Target, the fetuin-A-type cystatin domain of mouse alpha-2-HS-glycoprotein: KLCPRCPLLTPFNDTNVVHTVNTALAAFNTQNNGTYFKLVEISRAQNVPLPVSTLVEFVIAATDCTAKEVTDPAKCNLLAEKQHGFCKANLMHNLGGEEVSVACKLF

Starting minibinder: GKKLTKKQRKLAKYLKKLEKKEKEYEAKVATYENAEEYEDFADMSEASLNIQALRAIRRLIIRIKALIAA

In silico complex, binder last:
Amino acid sequence: KLCPRCPLLTPFNDTNVVHTVNTALAAFNTQNNGTYFKLVEISRAQNVPLPVSTLVEFVIAATDCTAKEVTDPAKCNLLAEKQHGFCKANLMHNLGGEEVSVACKLF
Amino acid sequence: GKKLTKKQRKLAKYLKKLEKKEKEYEAKVATYENAEEYEDFADMSEASLNIQALRAIRRLIIRIKALIAA
């Protein structure tokens, strides 16, 4: 039997979820001065009330762009037969603004 | 015939690389005493990340095999 008042996991199209994934991926690409990576899919997401934060897990893949040379990310194409990765990220809201933590394994 | 396309050949080569990576991550994960402790969504540890990466690799292998078969 469904529990209509139980909290649900956050939908992947939630504004905080999308913002968190974009922020985390941008941070990863800045740290990773090689291939520019783009999102393949989000696998898990949750908005957390205390401390206020958003947790995400997502899969990324290499594109035909390099992070240093990208000017228009929309023109970078995912390469299905190249390197992928898995990331966990947490975007926390505090008095100083947003703080993102991202950790990825490339395989 | 059954001649693979250029795309299918690239995917097959990538599949071999992924299967090697799968074995590497399986070896790492096998060293963890309590794998279920690493399923916490908030856990950013190396062990948690490796466990989830292995699951992602396995899903990708399935997807790549399906693409080659199509």
């Amino acid at each position: 039997k469904l529990c209509p008042r139980c909290p649900l996991l956050t939908p992947f199209n939630d504004t905080n979820v999308v913002h968190t994934v974009n922020t985390a991926l941008a941070a990863f690409n800045t740290q990773n001065n090689g291939t520019y990576f783009k999102l393949v899919e989000i696998s898990r997401a949750q908005n957390v009330p205390l401390p206020v934060s958003t947790l995400v897990e997502f899969v990324i893949a290499a594109t035909d762009c390099t992070a240093k040379e990208v000017t228009d990310p929309a023109k970078c194409n995912l390469l299905a037969e190249k390197q992928h990765g898995f990331c966990k990220a947490n975007l926390m809201h505090n008095l100083g603004g947003e703080e993102v933590s991202v950790a990825c394994k490339l395989f | 015939g059954k001649k693979l396309t250029k795309k299918q050949r690239k995917l097959a080569k990538y599949l071999k690389k992924l299967e090697k990576k799968e074995k590497e991550y399986e070896a790492k994960v096998a060293t963890y005493e309590n794998a279920e402790e690493y399923e916490d969504f908030a856990d950013m540890s190396e062990a948690s990340l490796n466990i989830q990466a292995l699951r992602a690799i396995r899903r990708l292998i399935i997807r790549i095999k399906a693409l080659i078969a199509a």

All structures and binding effects described here were predicted by computation, not measured in experiments.

## Design 1: L18I + Q52N

Binder L18 lay against target F107, and binder Q52 against target F86. The predicted effect of L18I + Q52N was neutral. Both replacements kept those partners, suggesting some latitude in side-chain shape.

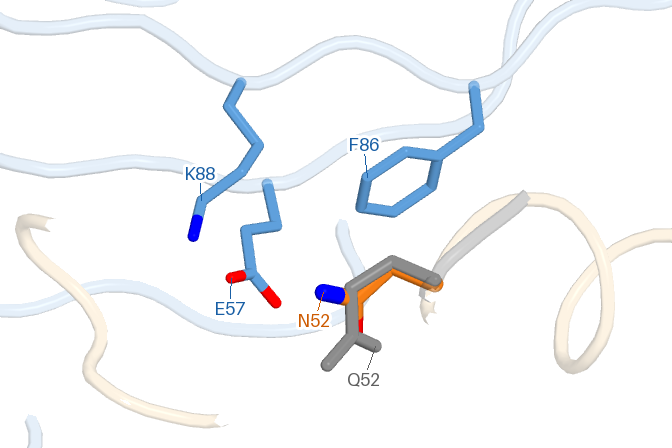
Q52N, with the old side chain gray, the new one orange, and target E57, F86 and K88 blue. The close-ups each come from a single predicted structure, whose polar contacts are dashed; the description keeps to bonds found in a majority of the models.

## Design 2: E39W + N50D

Binder E39 grazed target R44, while binder N50 hydrogen-bonded to target K105. Predicted affinity held steady with E39W + N50D. The tryptophan reached target residues K1 to P4 and the aspartate formed a salt bridge with K105, but losses elsewhere may have offset these gains.

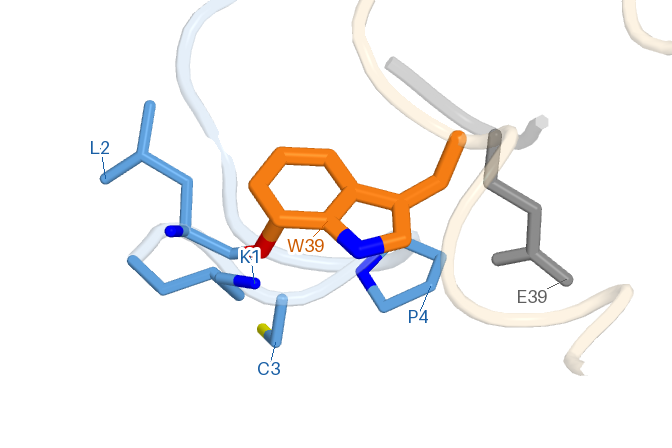
E39W beside target K1, L2, C3 and P4.

## Design 3: F41S + A56I

Binder loop residue F41 covered target R44, A45, Q46, L55, V56 and E57; binder A56 met target F86 and F107. The modelled interface fared about equally with F41S + A56I. Serine kept L55 and hydrogen-bonded to E57, while isoleucine added target V59, possibly compensating for the missing ring.

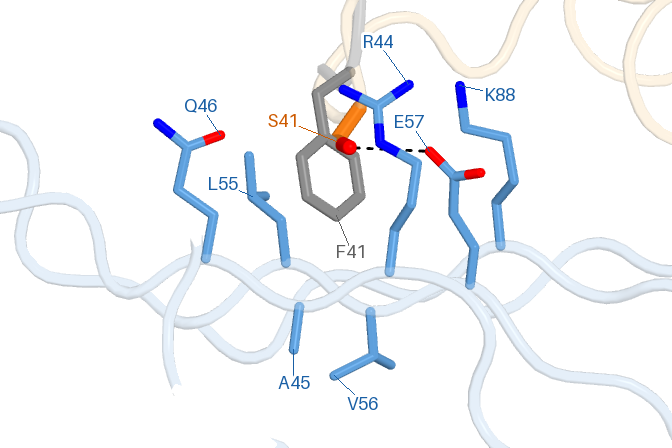
F41S with target R44, Q46, L55 and E57.

## Design 4: L49Q + A53W

In binder helix 3, L49 sat among target F86, K88 and A103 to K105, and binder A53 touched K105. Predicted affinity decreased sharply with L49Q + A53W. Glutamine made no lasting contact, although tryptophan spanned target F86, K105 and F107. Lost hydrophobic packing, added bulk or both could be responsible.

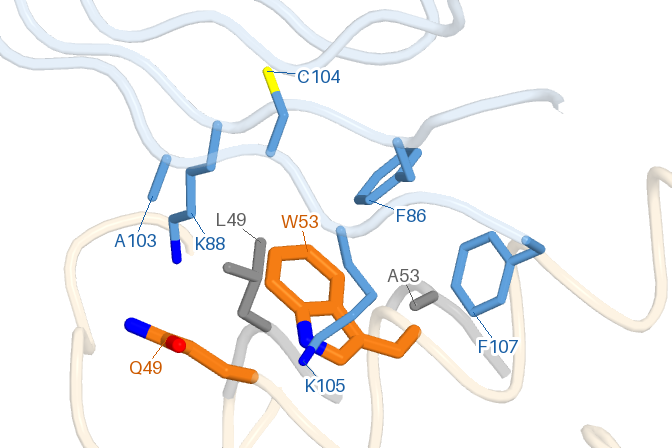
L49Q + A53W with target F86, K88, K105 and F107.

## Design 5: F41W + D43W

Binder F41 occupied the target's R44 and L55 patch, and the backbone of binder D43 hydrogen-bonded to target K88. F41W + D43W had little predicted effect. Binder W41 left the surface and W43 took over much of the patch, suggesting that the loop can cover it from either position.

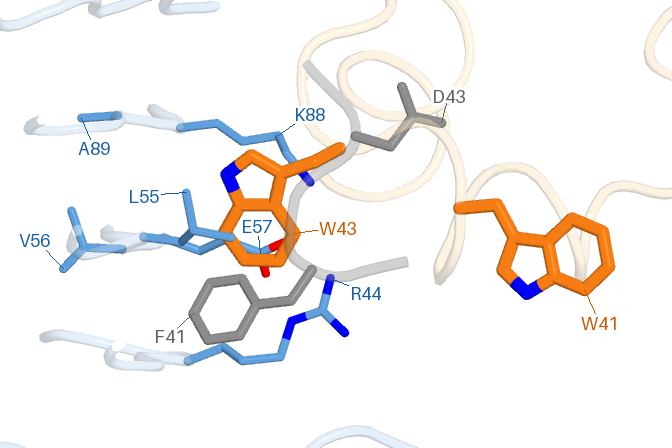
F41W + D43W near target R44, L55 and K88, with the old binder overlaid on the new pose.

## Design 6: K10Y + F41Y

K10Y + F41Y replaced a lysine resting on target E81 and the phenylalanine over target R44 and L55. Predicted affinity stayed similar. Binder Y10 only brushed E81, while binder Y41 retained most of its patch and reached target L2, so the hydroxyl appeared tolerable.

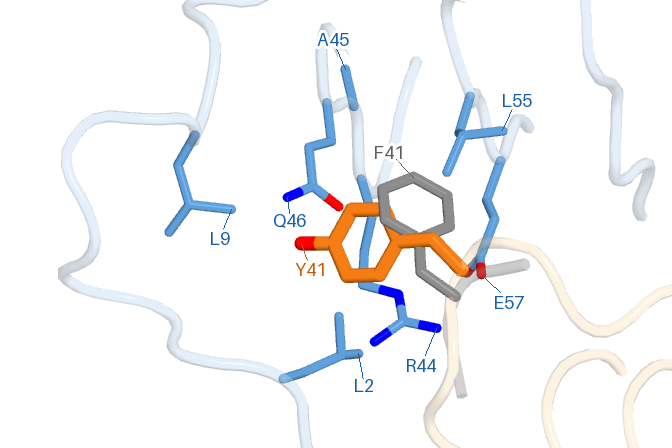
F41Y with target L2, R44, Q46 and L55.

## Design 7: E46W + S48Q

Binder E46 formed a salt bridge with target K105, and binder S48 skirted target K88. With E46W + S48Q, the modelled interface neither improved nor deteriorated. Each new side chain lay against the corresponding lysine, perhaps making up for the lost charge pair.

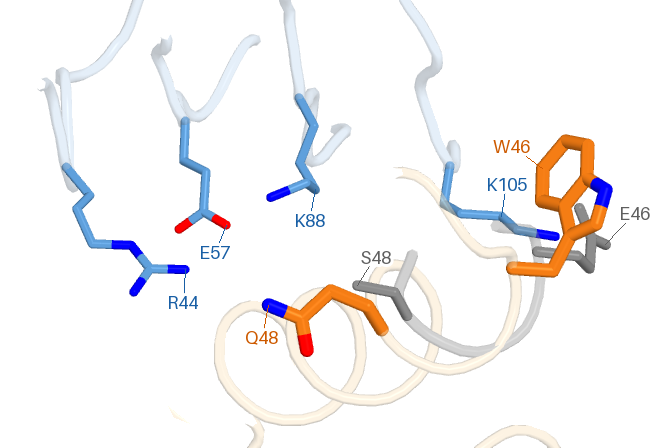
E46W + S48Q near target K88 and K105.

## Design 8: K21T + I57Y

Binder K21 and I57 contacted target F107 from helices 1 and 3. The predicted effect of K21T + I57Y was strongly negative. Tyrosine still touched F107, but threonine did not, and helix 1 lost some packing on target E81. The pair may have disturbed how both helices sat.

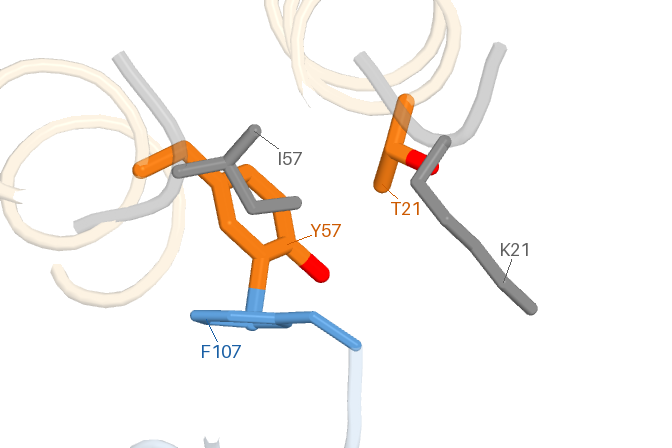
K21T + I57Y around target F107.

## Design 9: D43Q + I64V

Binder D43 held target K88 through its backbone, and binder I64 scarcely reached target A80. D43Q + I64V left predicted affinity essentially unchanged. Valine made no persistent contact, while glutamine preserved the hydrogen bond, presumably because it needs no particular side chain.

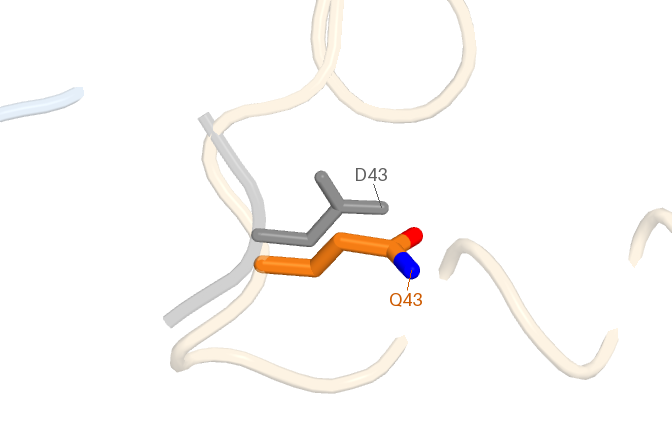
D43Q, with no target residue near enough to be drawn.

## Design 10: Y14N + R63N

Binder Y14 lay along target A80 to H84, hydrogen-bonding to K82 and H84, and binder R63 paired with target E41. The modelled interface deteriorated with Y14N + R63N. Binder N14 touched only E81 and the A80 backbone, and the E41 salt bridge disappeared. Either loss could have contributed.

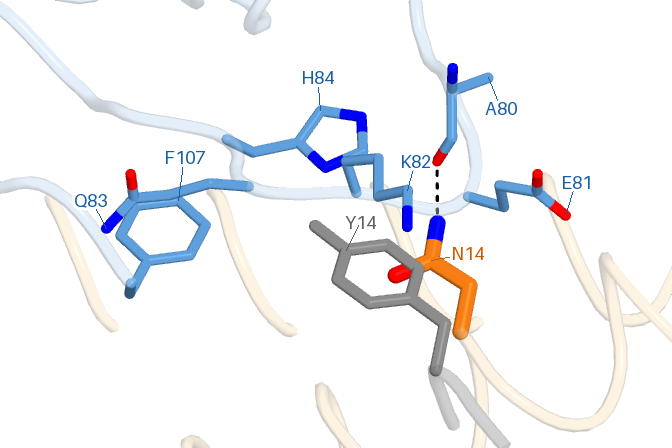
Y14N along target A80 to H84.

## Design 11: Y14F + A42G

Binder Y14 combined packing and hydrogen bonds around target K82 and H84, whereas binder A42 hardly met target L55. Predicted affinity increased slightly, making Y14F + A42G the running best. Phenylalanine covered target E81 to H84 without those bonds, suggesting they were dispensable. Glycine remained peripheral, and binder L60 gained target F107.

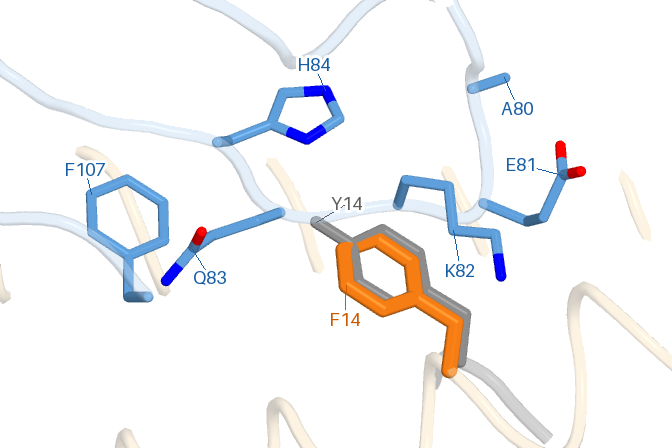
Y14F with target A80 to H84 and F107.

## Design 12: S48F + A53E

In the running best, binder S48 hydrogen-bonded to target K88 and binder A53 touched target K105. S48F + A53E had a large negative predicted effect. The binder adopted a different pose, with phenylalanine grazing target P7 and glutamate pairing with target R44 near the like-charged E57. The original arrangement probably could not accommodate the added bulk or charge.

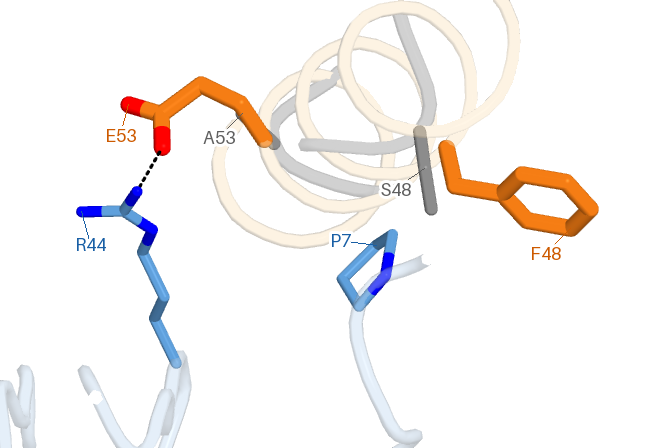
S48F + A53E near target P7 and R44, with the old binder overlaid on the new pose.

## Design 13: F14N + Q52F

Binder F14 covered target E81 to H84, and binder Q52 touched target F86. Predicted affinity hardly moved with F14N + Q52F. Asparagine hydrogen-bonded to the target backbone at A80 and K82, while phenylalanine met target F86 and K88. A ring at binder position 14 thus seemed nonessential in this combination.

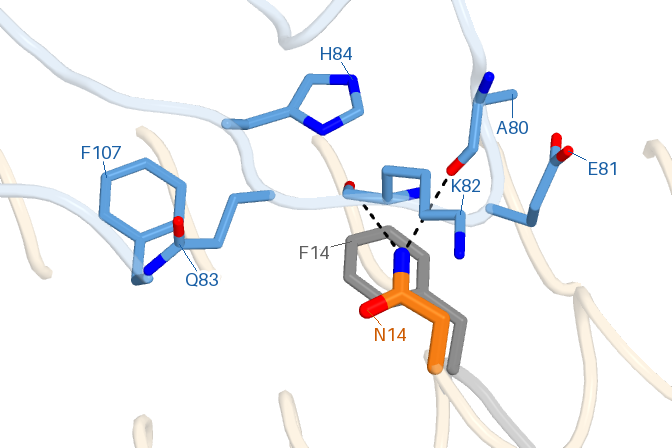
F14N beside target A80, E81 and K82.

## Design 14: F14R + L49Y

F14R + L49Y replaced the ring on target E81 to H84 and the leucine among target F86, K88 and A103 to K105. The modelled interface deteriorated markedly. Both replacements made new hydrogen bonds, but tyrosine lacked the packing on K88, A103 and C104. As in design 4, losing the leucine's fit was a plausible cause.

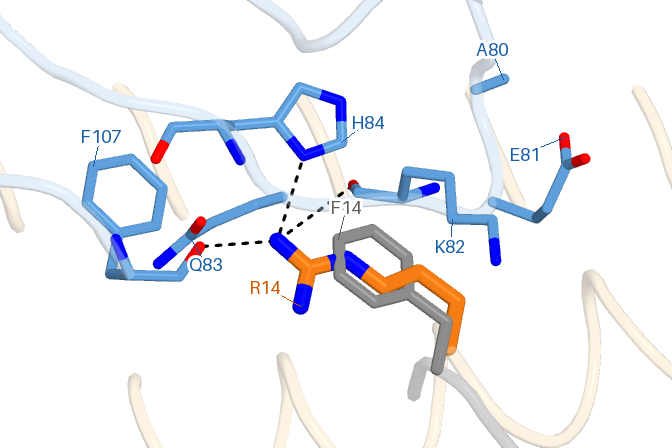
F14R with target K82, H84 and F107.

## Design 15: K10M + Q52K

Binder K10 rested on target E81, and binder Q52 on target F86. No clear predicted effect followed K10M + Q52K. Both contacts survived, and the new lysine formed a salt bridge with target E57, perhaps offset by repulsion from target R44.

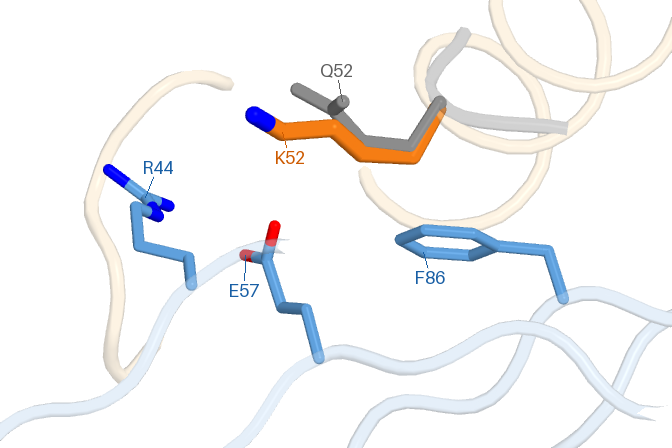
Q52K among target R44, E57 and F86.

## Design 16: F14Y + F41L

Binder F14 lay on target E81 to H84, while binder F41 covered target L9, R44 to Q46 and L55 to E57. The modelled interface improved, and F14Y + F41L entered the running best. Tyrosine restored hydrogen bonds to K82 and H84. Leucine kept the patch except L9 and V56, and may have fitted it more comfortably than a ring.

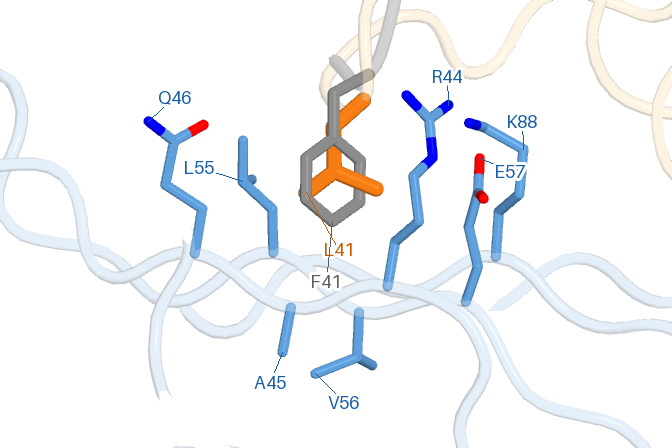
F41L with target R44, A45, Q46, L55 and E57.

## Design 17: Y14F + L41I

Binder Y14 hydrogen-bonded to target K82 and H84, and binder L41 occupied the target's R44 and L55 patch. The predicted effect of Y14F + L41I was slightly positive, and both changes were carried forward. Those bonds disappeared, while binder L60 regained target F107. Isoleucine had the same partners as leucine, so the contacts offered no clear explanation.

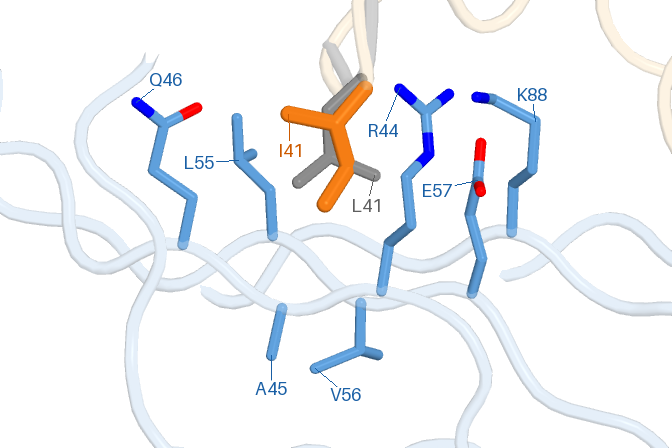
L41I against target R44, A45, Q46, L55 and E57.

## Design 18: A53F + I57F

Binder A53 adjoined target K105, and binder I57 adjoined target F107. With A53F + I57F, predicted affinity decreased greatly. Both rings contacted F107, but binder K21 lost it, and binder F14 lost target K82 and Q83. Crowding around F107 may have displaced helix 1.

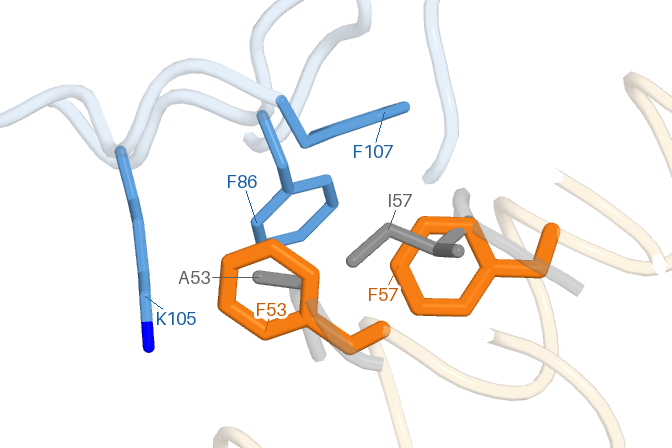
A53F + I57F with target F86, K105 and F107.

## Design 19: F14Y + G42A

Binder F14 covered target E81 to H84, and binder G42 lightly brushed target L55. Restoring the starting residues with F14Y + G42A left predicted affinity about level, and the running best stood. Tyrosine recovered its hydrogen bonds while binder L60 lost target F107, possibly an even trade.

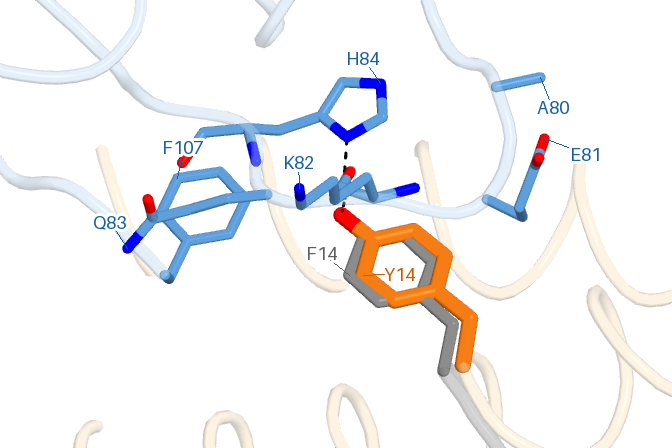
F14Y beside target A80 to H84 and F107.

## The overall best and what the predictions favor

Design 17 was the overall best: GKKLTKKQRKLAKFLKKLEKKEKEYEAKVATYENAEEYEDIGDMSEASLNIQALRAIRRLIIRIKALIAA

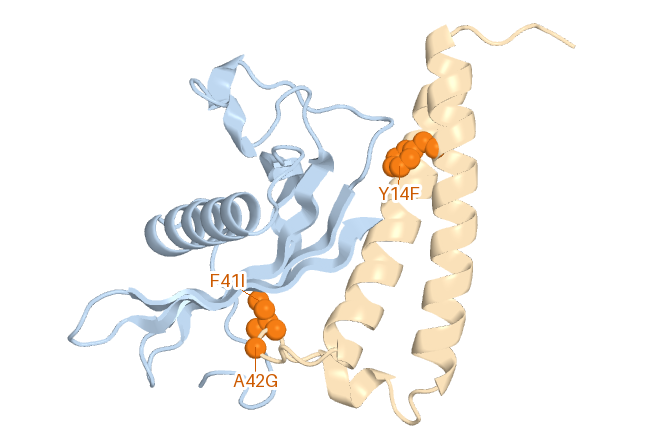
The final complex, with the target pale blue, the binder pale orange and side chains differing from the start as orange spheres.

This design carried Y14F + F41I + A42G, and its confidently modelled interface was greatly improved over the start. Design 19 performed similarly with F41I alone, pointing to that change as the main source of the gain.

The predictions favor a branched aliphatic residue, particularly isoleucine, at binder position 41 against target R44 to Q46, L55 and E57, with the loop backbone hydrogen-bonded to target K88. Either phenylalanine or tyrosine suits binder position 14, along target E81 to H84. Across target F86, K88, A103, K105 and F107, they favor keeping the binder's hydrophobic L49, small A53 and aliphatic I57.

They disfavor glutamine or tyrosine at binder position 49, bulk or negative charge at 53, and aromatic rings at 57, although each was tested only alongside another change. Extra salt bridges from binder positions 50 and 52 brought no evident predicted benefit.